Student: The target is an acylphosphatase from Bacteroidota, possibly just one domain of the protein. Its sequence is: MKAVKISVRGKVQGVFFRASAKHQAKSLSLVGWCRNEADGSVLINIEGKEQDVNDFIDWCSLGPELSKVEEVMVELIPVTQGFEDFEIRR

The starting binder is a nanobody, numbered sequentially along its chain: QVQLQESGGGLVQAGGSLRLSCAASGSDFSLFEVGWYRQAPGKQRELVAVIDGDREAYADSVKGRFTISRDNAKNTVYLQMDSLRPEDTAVYYCNAFDDGDGDPEYWGQGTQVTVSS

Predicted complex (target, then binder):
Amino acid sequence: MKAVKISVRGKVQGVFFRASAKHQAKSLSLVGWCRNEADGSVLINIEGKEQDVNDFIDWCSLGPELSKVEEVMVELIPVTQGFEDFEIRR
Amino acid sequence: QVQLQESGGGLVQAGGSLRLSCAASGSDFSLFEVGWYRQAPGKQRELVAVIDGDREAYADSVKGRFTISRDNAKNTVYLQMDSLRPEDTAVYYCNAFDDGDGDPEYWGQGTQVTVSS
């Protein structure tokens, strides 16, 4: 089990990033949340199997079709097991 | 459960205009991220435009010609398509995500747009 906080920067808000992230997380059986930040980034908190977390991070570098990802910053965090699903937050 | 219904497609000459509508029932559409996809025969489905709150994004192929907008009173999202070209010929699909729903994705049945020379 692995948990990370991911900050994604670039043209990443208003491009279906959060919706696409939810789809990716659910297909990889990951739990957590994502939201748009006031500085223009997308913040993502996910946890699950290490391989699946790593695959999600790789996806973040690509993003959805209309995005232009410029930076992906990843921080390891403690696994909480406090989530049952992946949700978009405001 | 949200249901999406596209309308406004048809046959139009090159240089013409169409406005597609995506009307929602079952939930307040103003809280959704909404996008338009299109799929031409033999091609992969292509994301064309997205509206998320007051933010809009467009594929390079349609910038300056297409405009996505939202009318919350009518629970409807529009795609205004101007200066249409034969390569815009496709089935256009409305797609929406609800940030409070455990089922992340809703699709309409599609509306055909055909642009003739």
């Amino acid at each position: 089990m692995k948990a990370v906080k991911i900050s994604v920067r670039g043209k990443v808000q208003g491009v279906f990033f959060r919706a696409s992230a939810k789809h990716q997380a659910k297909s990889l059986s990951l739990v957590g949340w994502c939201r748009n930040e006031a500085d223009g980034s997308v913040l993502i908190n996910i946890e699950g199997k290490e391989q699946d977390v790593n695959d999600f991070i790789d996806w973040c570098s690509l993003g959805p079709e209309l995005s232009k990802v410029e930076e992906v910053m990843v921080e390891l965090i403690p696994v909480t097991q406090g989530f049952e699903d992946f949700e978009i937050r405001r | 459960q949200v249901q999406l219904q596209e309308s406004g497609g048809g046959l139009v000459q090159a240089g013409g205009s169409l406005r597609l509508s995506c009307a929602a029932s079952g939930s307040d559409f103003s809280l959704f991220e909404v996008g338009w996809y299109r799929q031409a025969p033999g091609k992969q489905r292509e994301l064309v435009a997205v509206i998320d709150g007051d933010r809009e994004a467009y594929a390079d192929s349609v910038k300056g010609r297409f405009t996505i907008s939202r009318d919350n009173a009518k629970n409807t999202v529009y795609l205004q398509m101007d200066s249409l070209r034969p390569e815009d010929t496709a089935v256009y699909y409305c797609n929406a995500f609800d940030d409070g729903d455990g089922d992340p994705e809703y699709w309409g049945q599609g509306t055909q747009v055909t642009v003739s020379s």

Where does it sit?

Tutor: On the target loop running from K11 to F16, with helix residues R18 and A19 and loop residue L66 nearby. The structures and all effects on binding are predictions, not laboratory measurements. Each mutant is compared with the parent, the best design so far. Mutations are always in the binder, and the residues they contact are the target's.

Student: What does G100->E do in CDR3, where the glycine has no steady contact?

Tutor: It is predicted to be neutral, so the parent stays. Glutamate could pair with the target's R90 but only grazes it. The binder's N95 picks up contact with F16, to no evident benefit.

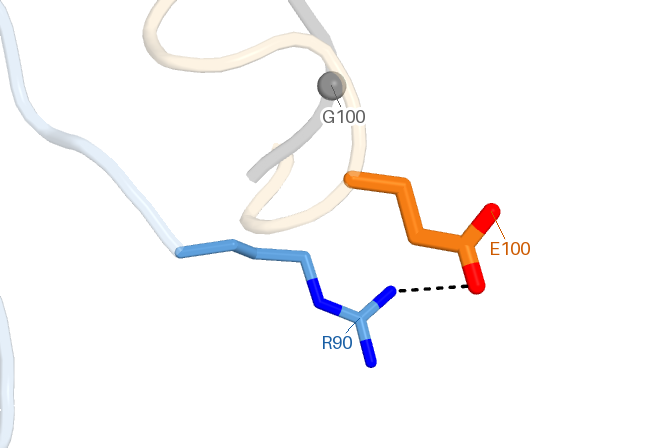
G100->E near target R90, with the old binder laid onto the new pose; close-ups show old side chains in gray, new ones in orange and target residues in blue. Only one of the repeated predictions is pictured each time, with dashes for its possible hydrogen bonds; the text goes by what most predictions agree on, which may be fewer bonds.

Student: In CDR2, A57 packs against L66. What about A57->S?

Tutor: Predicted affinity is much higher, and this becomes the parent. Serine keeps the L66 contact and hydrogen-bonds to the backbone of G14. The binder's E33 also gains a hydrogen bond to the V15 backbone, and its D52 one to N36. A small hydroxyl probably helps seat the binder against the loop.

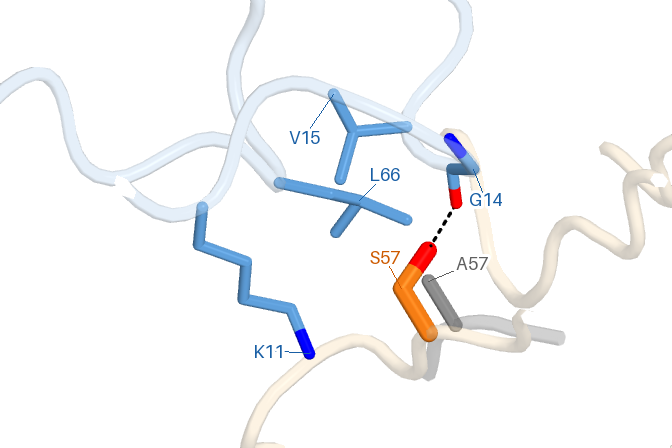
A57->S with target K11, G14, V15 and L66.

Student: And V34->A in CDR1? The valine only brushes F16.

Tutor: The mutant ranks lower. Alanine brushes F16 too, but the binder's E33 loses its bond to V15, and its D99 loses a salt bridge to R18. The valine may support the surrounding structure.

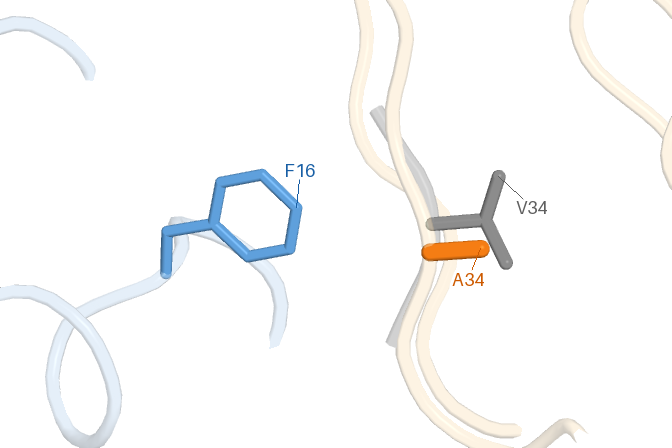
V34->A with target F16.

Student: E33 in CDR1 bonds to the V15 and F16 backbone, packs on F16 and pairs with R18, while G100 grazes R90. How does E33->V + G100->W fare?

Tutor: It ranks far lower, and the complex cannot be modelled with confidence. Valine cannot make the glutamate's polar contacts, a plausible cause, though the tryptophan may share the blame.

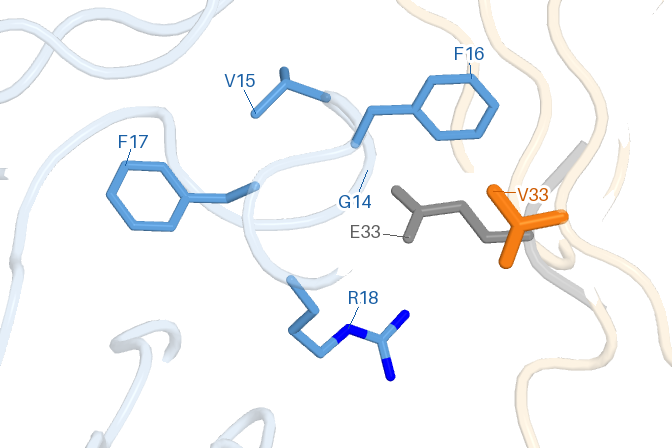
E33->V with target G14, V15, F16, F17 and R18.

Student: G35 in CDR1 lies just within reach of F16. What happens with G35->M?

Tutor: Predicted affinity is far lower, and no reliable binding pose emerges. The methionine may occupy space that the target's phenyl ring needs.

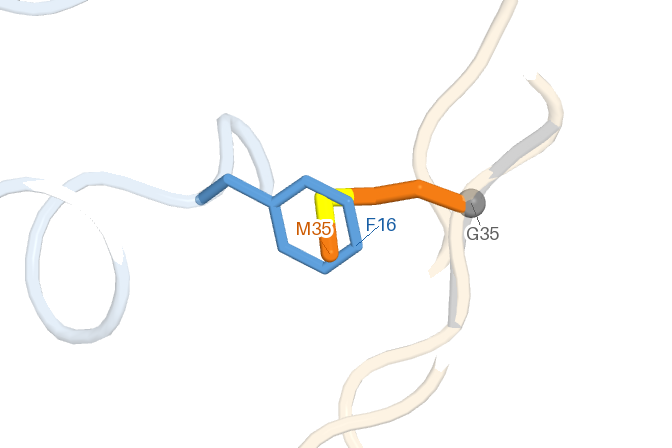
G35->M with target F16, the mutant laid onto the parent's pose.

Student: Consider E56->K + D99->E. E56 in CDR2 skims G14, and D99 in CDR3 pairs with R18 and packs on I88.

Tutor: The pair is predicted to be neutral and is not kept. K56 still only skims G14, while E99 forms its salt bridge with R90 instead. Trading one arginine for another may be an even exchange.

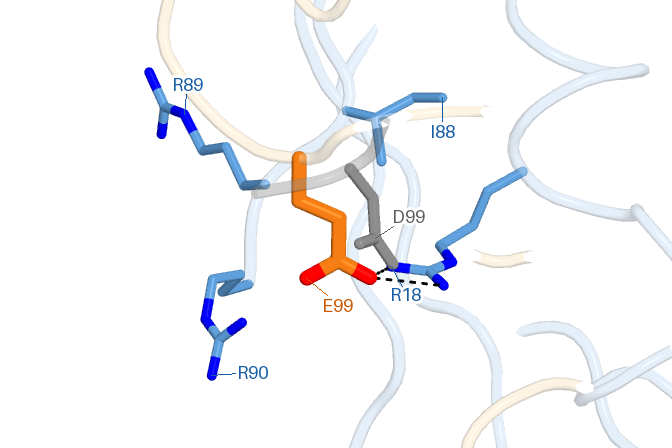
D99->E with target R18, I88, R89 and R90.

Student: In CDR2, R55 packs against Q13 and hydrogen-bonds to it, and Y58 hardly reaches L66. What of R55->K + Y58->V?

Tutor: This mutant ranks higher, and both mutations pass into the parent. K55 packs on Q13 without the hydrogen bond, and V58 remains marginal to L66. These contacts don't explain the gain, and neither mutation can be credited alone.

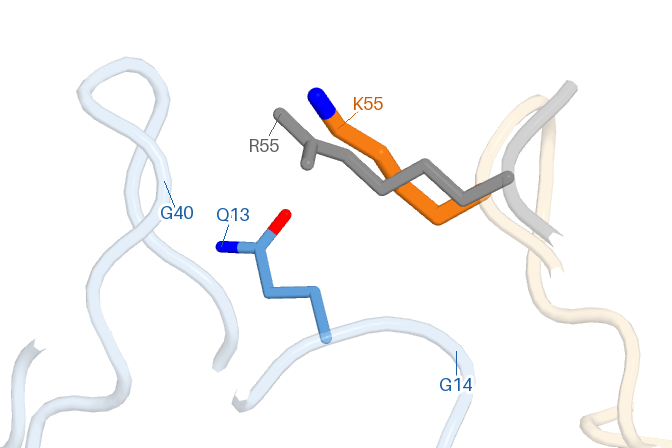
R55->K with target Q13, G14 and G40.

Student: How about G35->E, at the glycine bordering F16?

Tutor: It is predicted to be strongly deleterious, leaving no trustworthy pose. Crowding is again a likely reason, and burying a charge beside an aromatic ring could add to the cost.

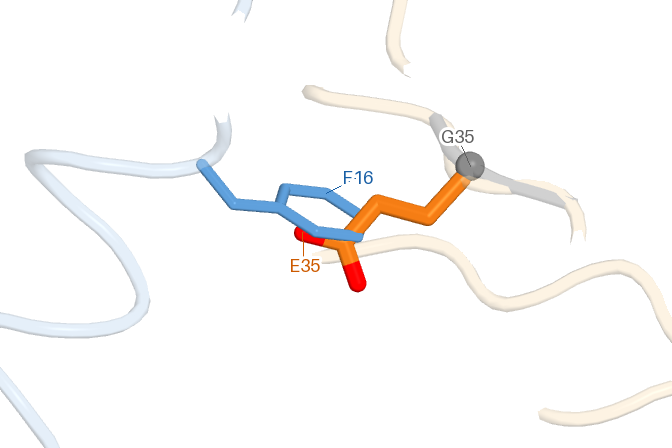
G35->E with target F16, the mutant laid onto the parent's pose.

Student: S57 bonds to the G14 backbone and rests on L66. What does S57->T do?

Tutor: Predicted affinity is lower. Threonine keeps both contacts, hydrogen-bonds to K11 and packs on K11 and V15, so the contacts alone don't account for the drop. Its extra methyl group may fit awkwardly in a tight spot.

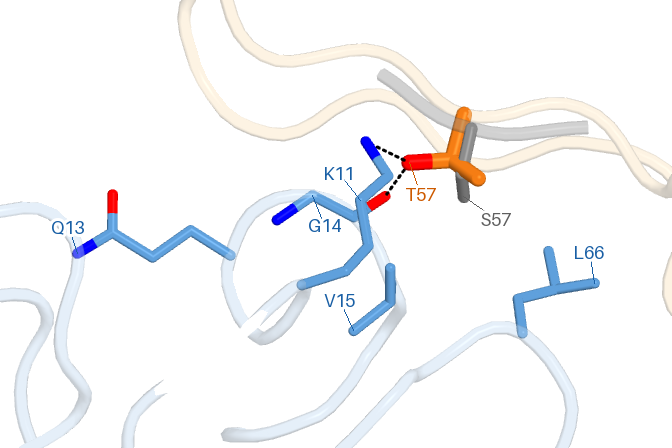
S57->T with target K11, Q13, G14, V15 and L66.

Student: In this parent, G100 just reaches I88. And G100->R?

Tutor: That ranks lower. The arginine only grazes I88 and R90, and the binder's F97 trades its packing on F16 for I88. That shift, or a positive charge near R90, could be the cost.

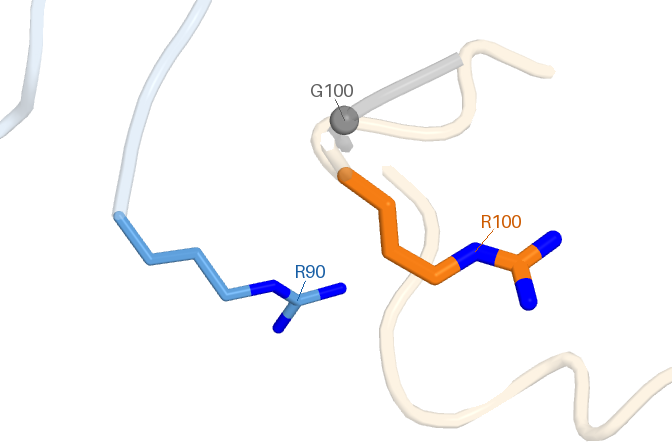
G100->R near target R90, with the old binder laid onto the new pose.

Student: A59 in CDR2 has only a glancing contact with L66. What about A59->V?

Tutor: It is predicted to be deleterious. Valine does pack on L66, but the binder's E33 exchanges its hydrogen bond to the F16 backbone for one to A19. Added bulk at this edge may nudge the binder out of position.

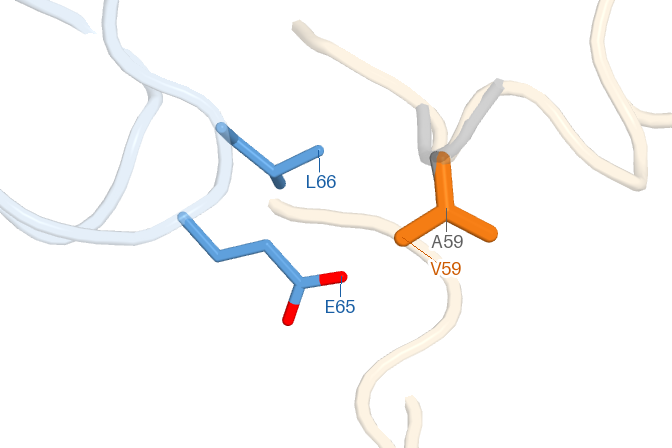
A59->V with target E65 and L66.

Student: Take E33->W + S57->L. E33 packs on F16 and bonds to its backbone, while S57 bonds to G14 and touches L66.

Tutor: Predicted affinity is far lower, and the model finds no convincing arrangement. Both small polar groups give way to bulky hydrophobic ones, probably sacrificing the hold on the loop backbone. Their separate effects are unknown.

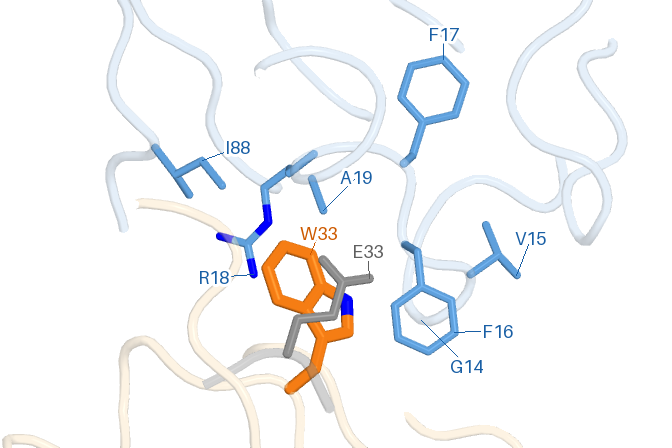
E33->W with target G14 through A19 and I88.

Student: A59 skims L66, and D99 now forms a salt bridge with R90. How does A59->W + D99->S do?

Tutor: The mutant ranks lower. W59 packs on L66, while S99 packs on I88 and hydrogen-bonds to R90, with a backbone bond as well. Since valine at 59 also loses ground, bulk there is a suspect, but the serine's effect isn't isolated.

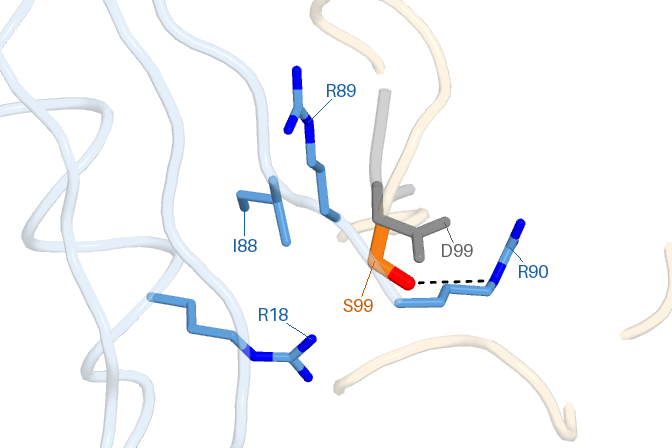
D99->S with target R18, I88, R89 and R90.

Student: What does G35->I do to that light contact with F16?

Tutor: It ranks far lower, with no dependable pose. Isoleucine is normally a good partner for phenylalanine, which suggests that space matters more here than chemistry.

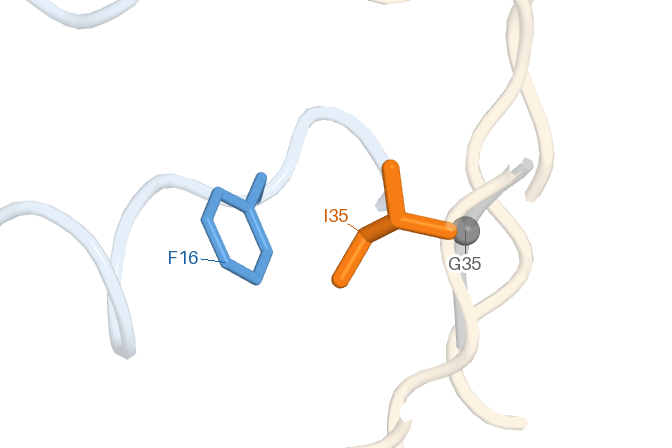
G35->I with target F16.

Student: And D99->I, replacing the aspartate that pairs with R90?

Tutor: Predicted affinity is about the same, so the parent stands. Isoleucine packs on I88 and makes a backbone hydrogen bond to R90, and the binder's G102 gains one to K22. These may offset the lost salt bridge, so position 99 apparently needn't be acidic.

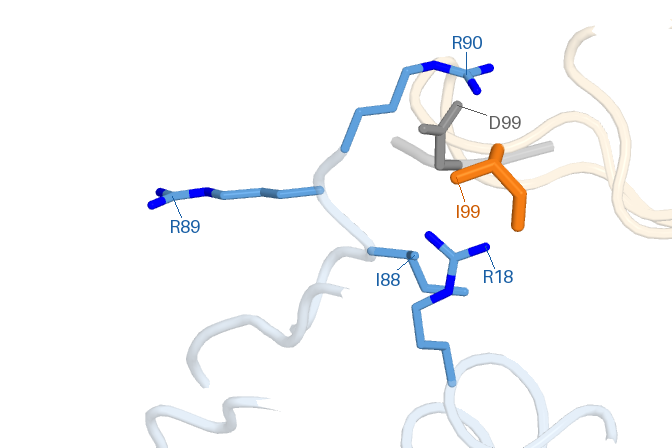
D99->I with target R18, I88, R89 and R90.

Student: What about G35->A, adding a methyl group where glycine grazes F16?

Tutor: That is predicted to be strongly deleterious. Alanine packs on F16, as does the binder's N95, but the framework's L47 loses its contact with that residue. Even a methyl seems to disturb how the ring is seated, which fits every substitution at this position.

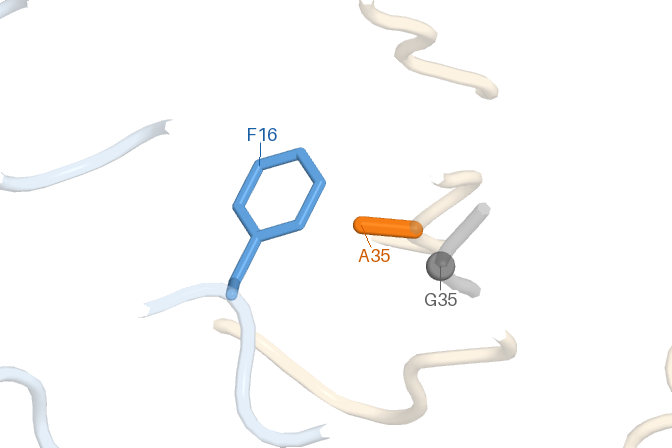
G35->A with target F16.

Student: How does D99->Y fare, again in place of the salt bridge to R90?

Tutor: Predicted affinity is much higher, making it the new parent. Tyrosine packs on R18, A19 and I88. Its broad ring probably covers this patch, including the arginine's flat face, better than aspartate or isoleucine can.

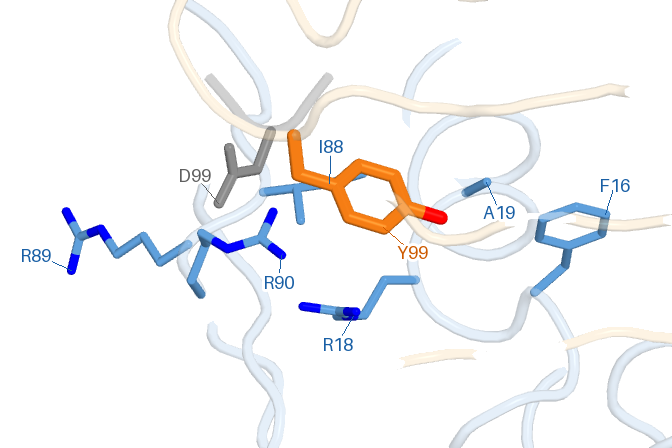
D99->Y with target F16, R18, A19, I88, R89 and R90.

Student: Which design is best overall?

Tutor: That one. It carries R55->K + A57->S + Y58->V + D99->Y, ranks far higher than the start and has a confidently predicted interface. Its sequence is: QVQLQESGGGLVQAGGSLRLSCAASGSDFSLFEVGWYRQAPGKQRELVAVIDGDKESVADSVKGRFTISRDNAKNTVYLQMDSLRPEDTAVYYCNAFDYGDGDPEYWGQGTQVTVSS

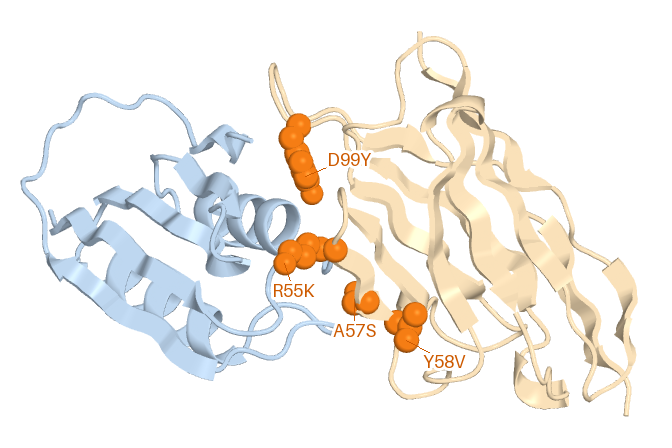
The final complex, with the target in pale blue, the binder in pale orange and side chains that differ from the start as orange spheres.

Student: So what does this target want from a binder?

Tutor: The predictions favor a hydrophobic pocket for the target's F16, lined by the binder's Y37, L47, V50 and F97, with glycine at 35 apparently leaving room for the ring.

Around it, they favor well-placed polar groups. Serine at 57 bonds to the target's G14 backbone. Glutamate at 33 bonds to the V15 and F16 backbone and joins the binder's D52 in pairing with R18, although it is only ever replaced alongside another mutation. In CDR3, tyrosine at 99 covers the target's R18, A19 and I88, while D103 pairs with K22. K55 and V58 are favored as a pair, for unclear reasons.

The predictions argue against any side chain at 35, extra bulk at 57 or 59, trimming V34 to alanine and arginine at 100. Several mutants add contacts and still rank lower, so a new contact seems to pay only when it preserves the fit around the target's F16 loop.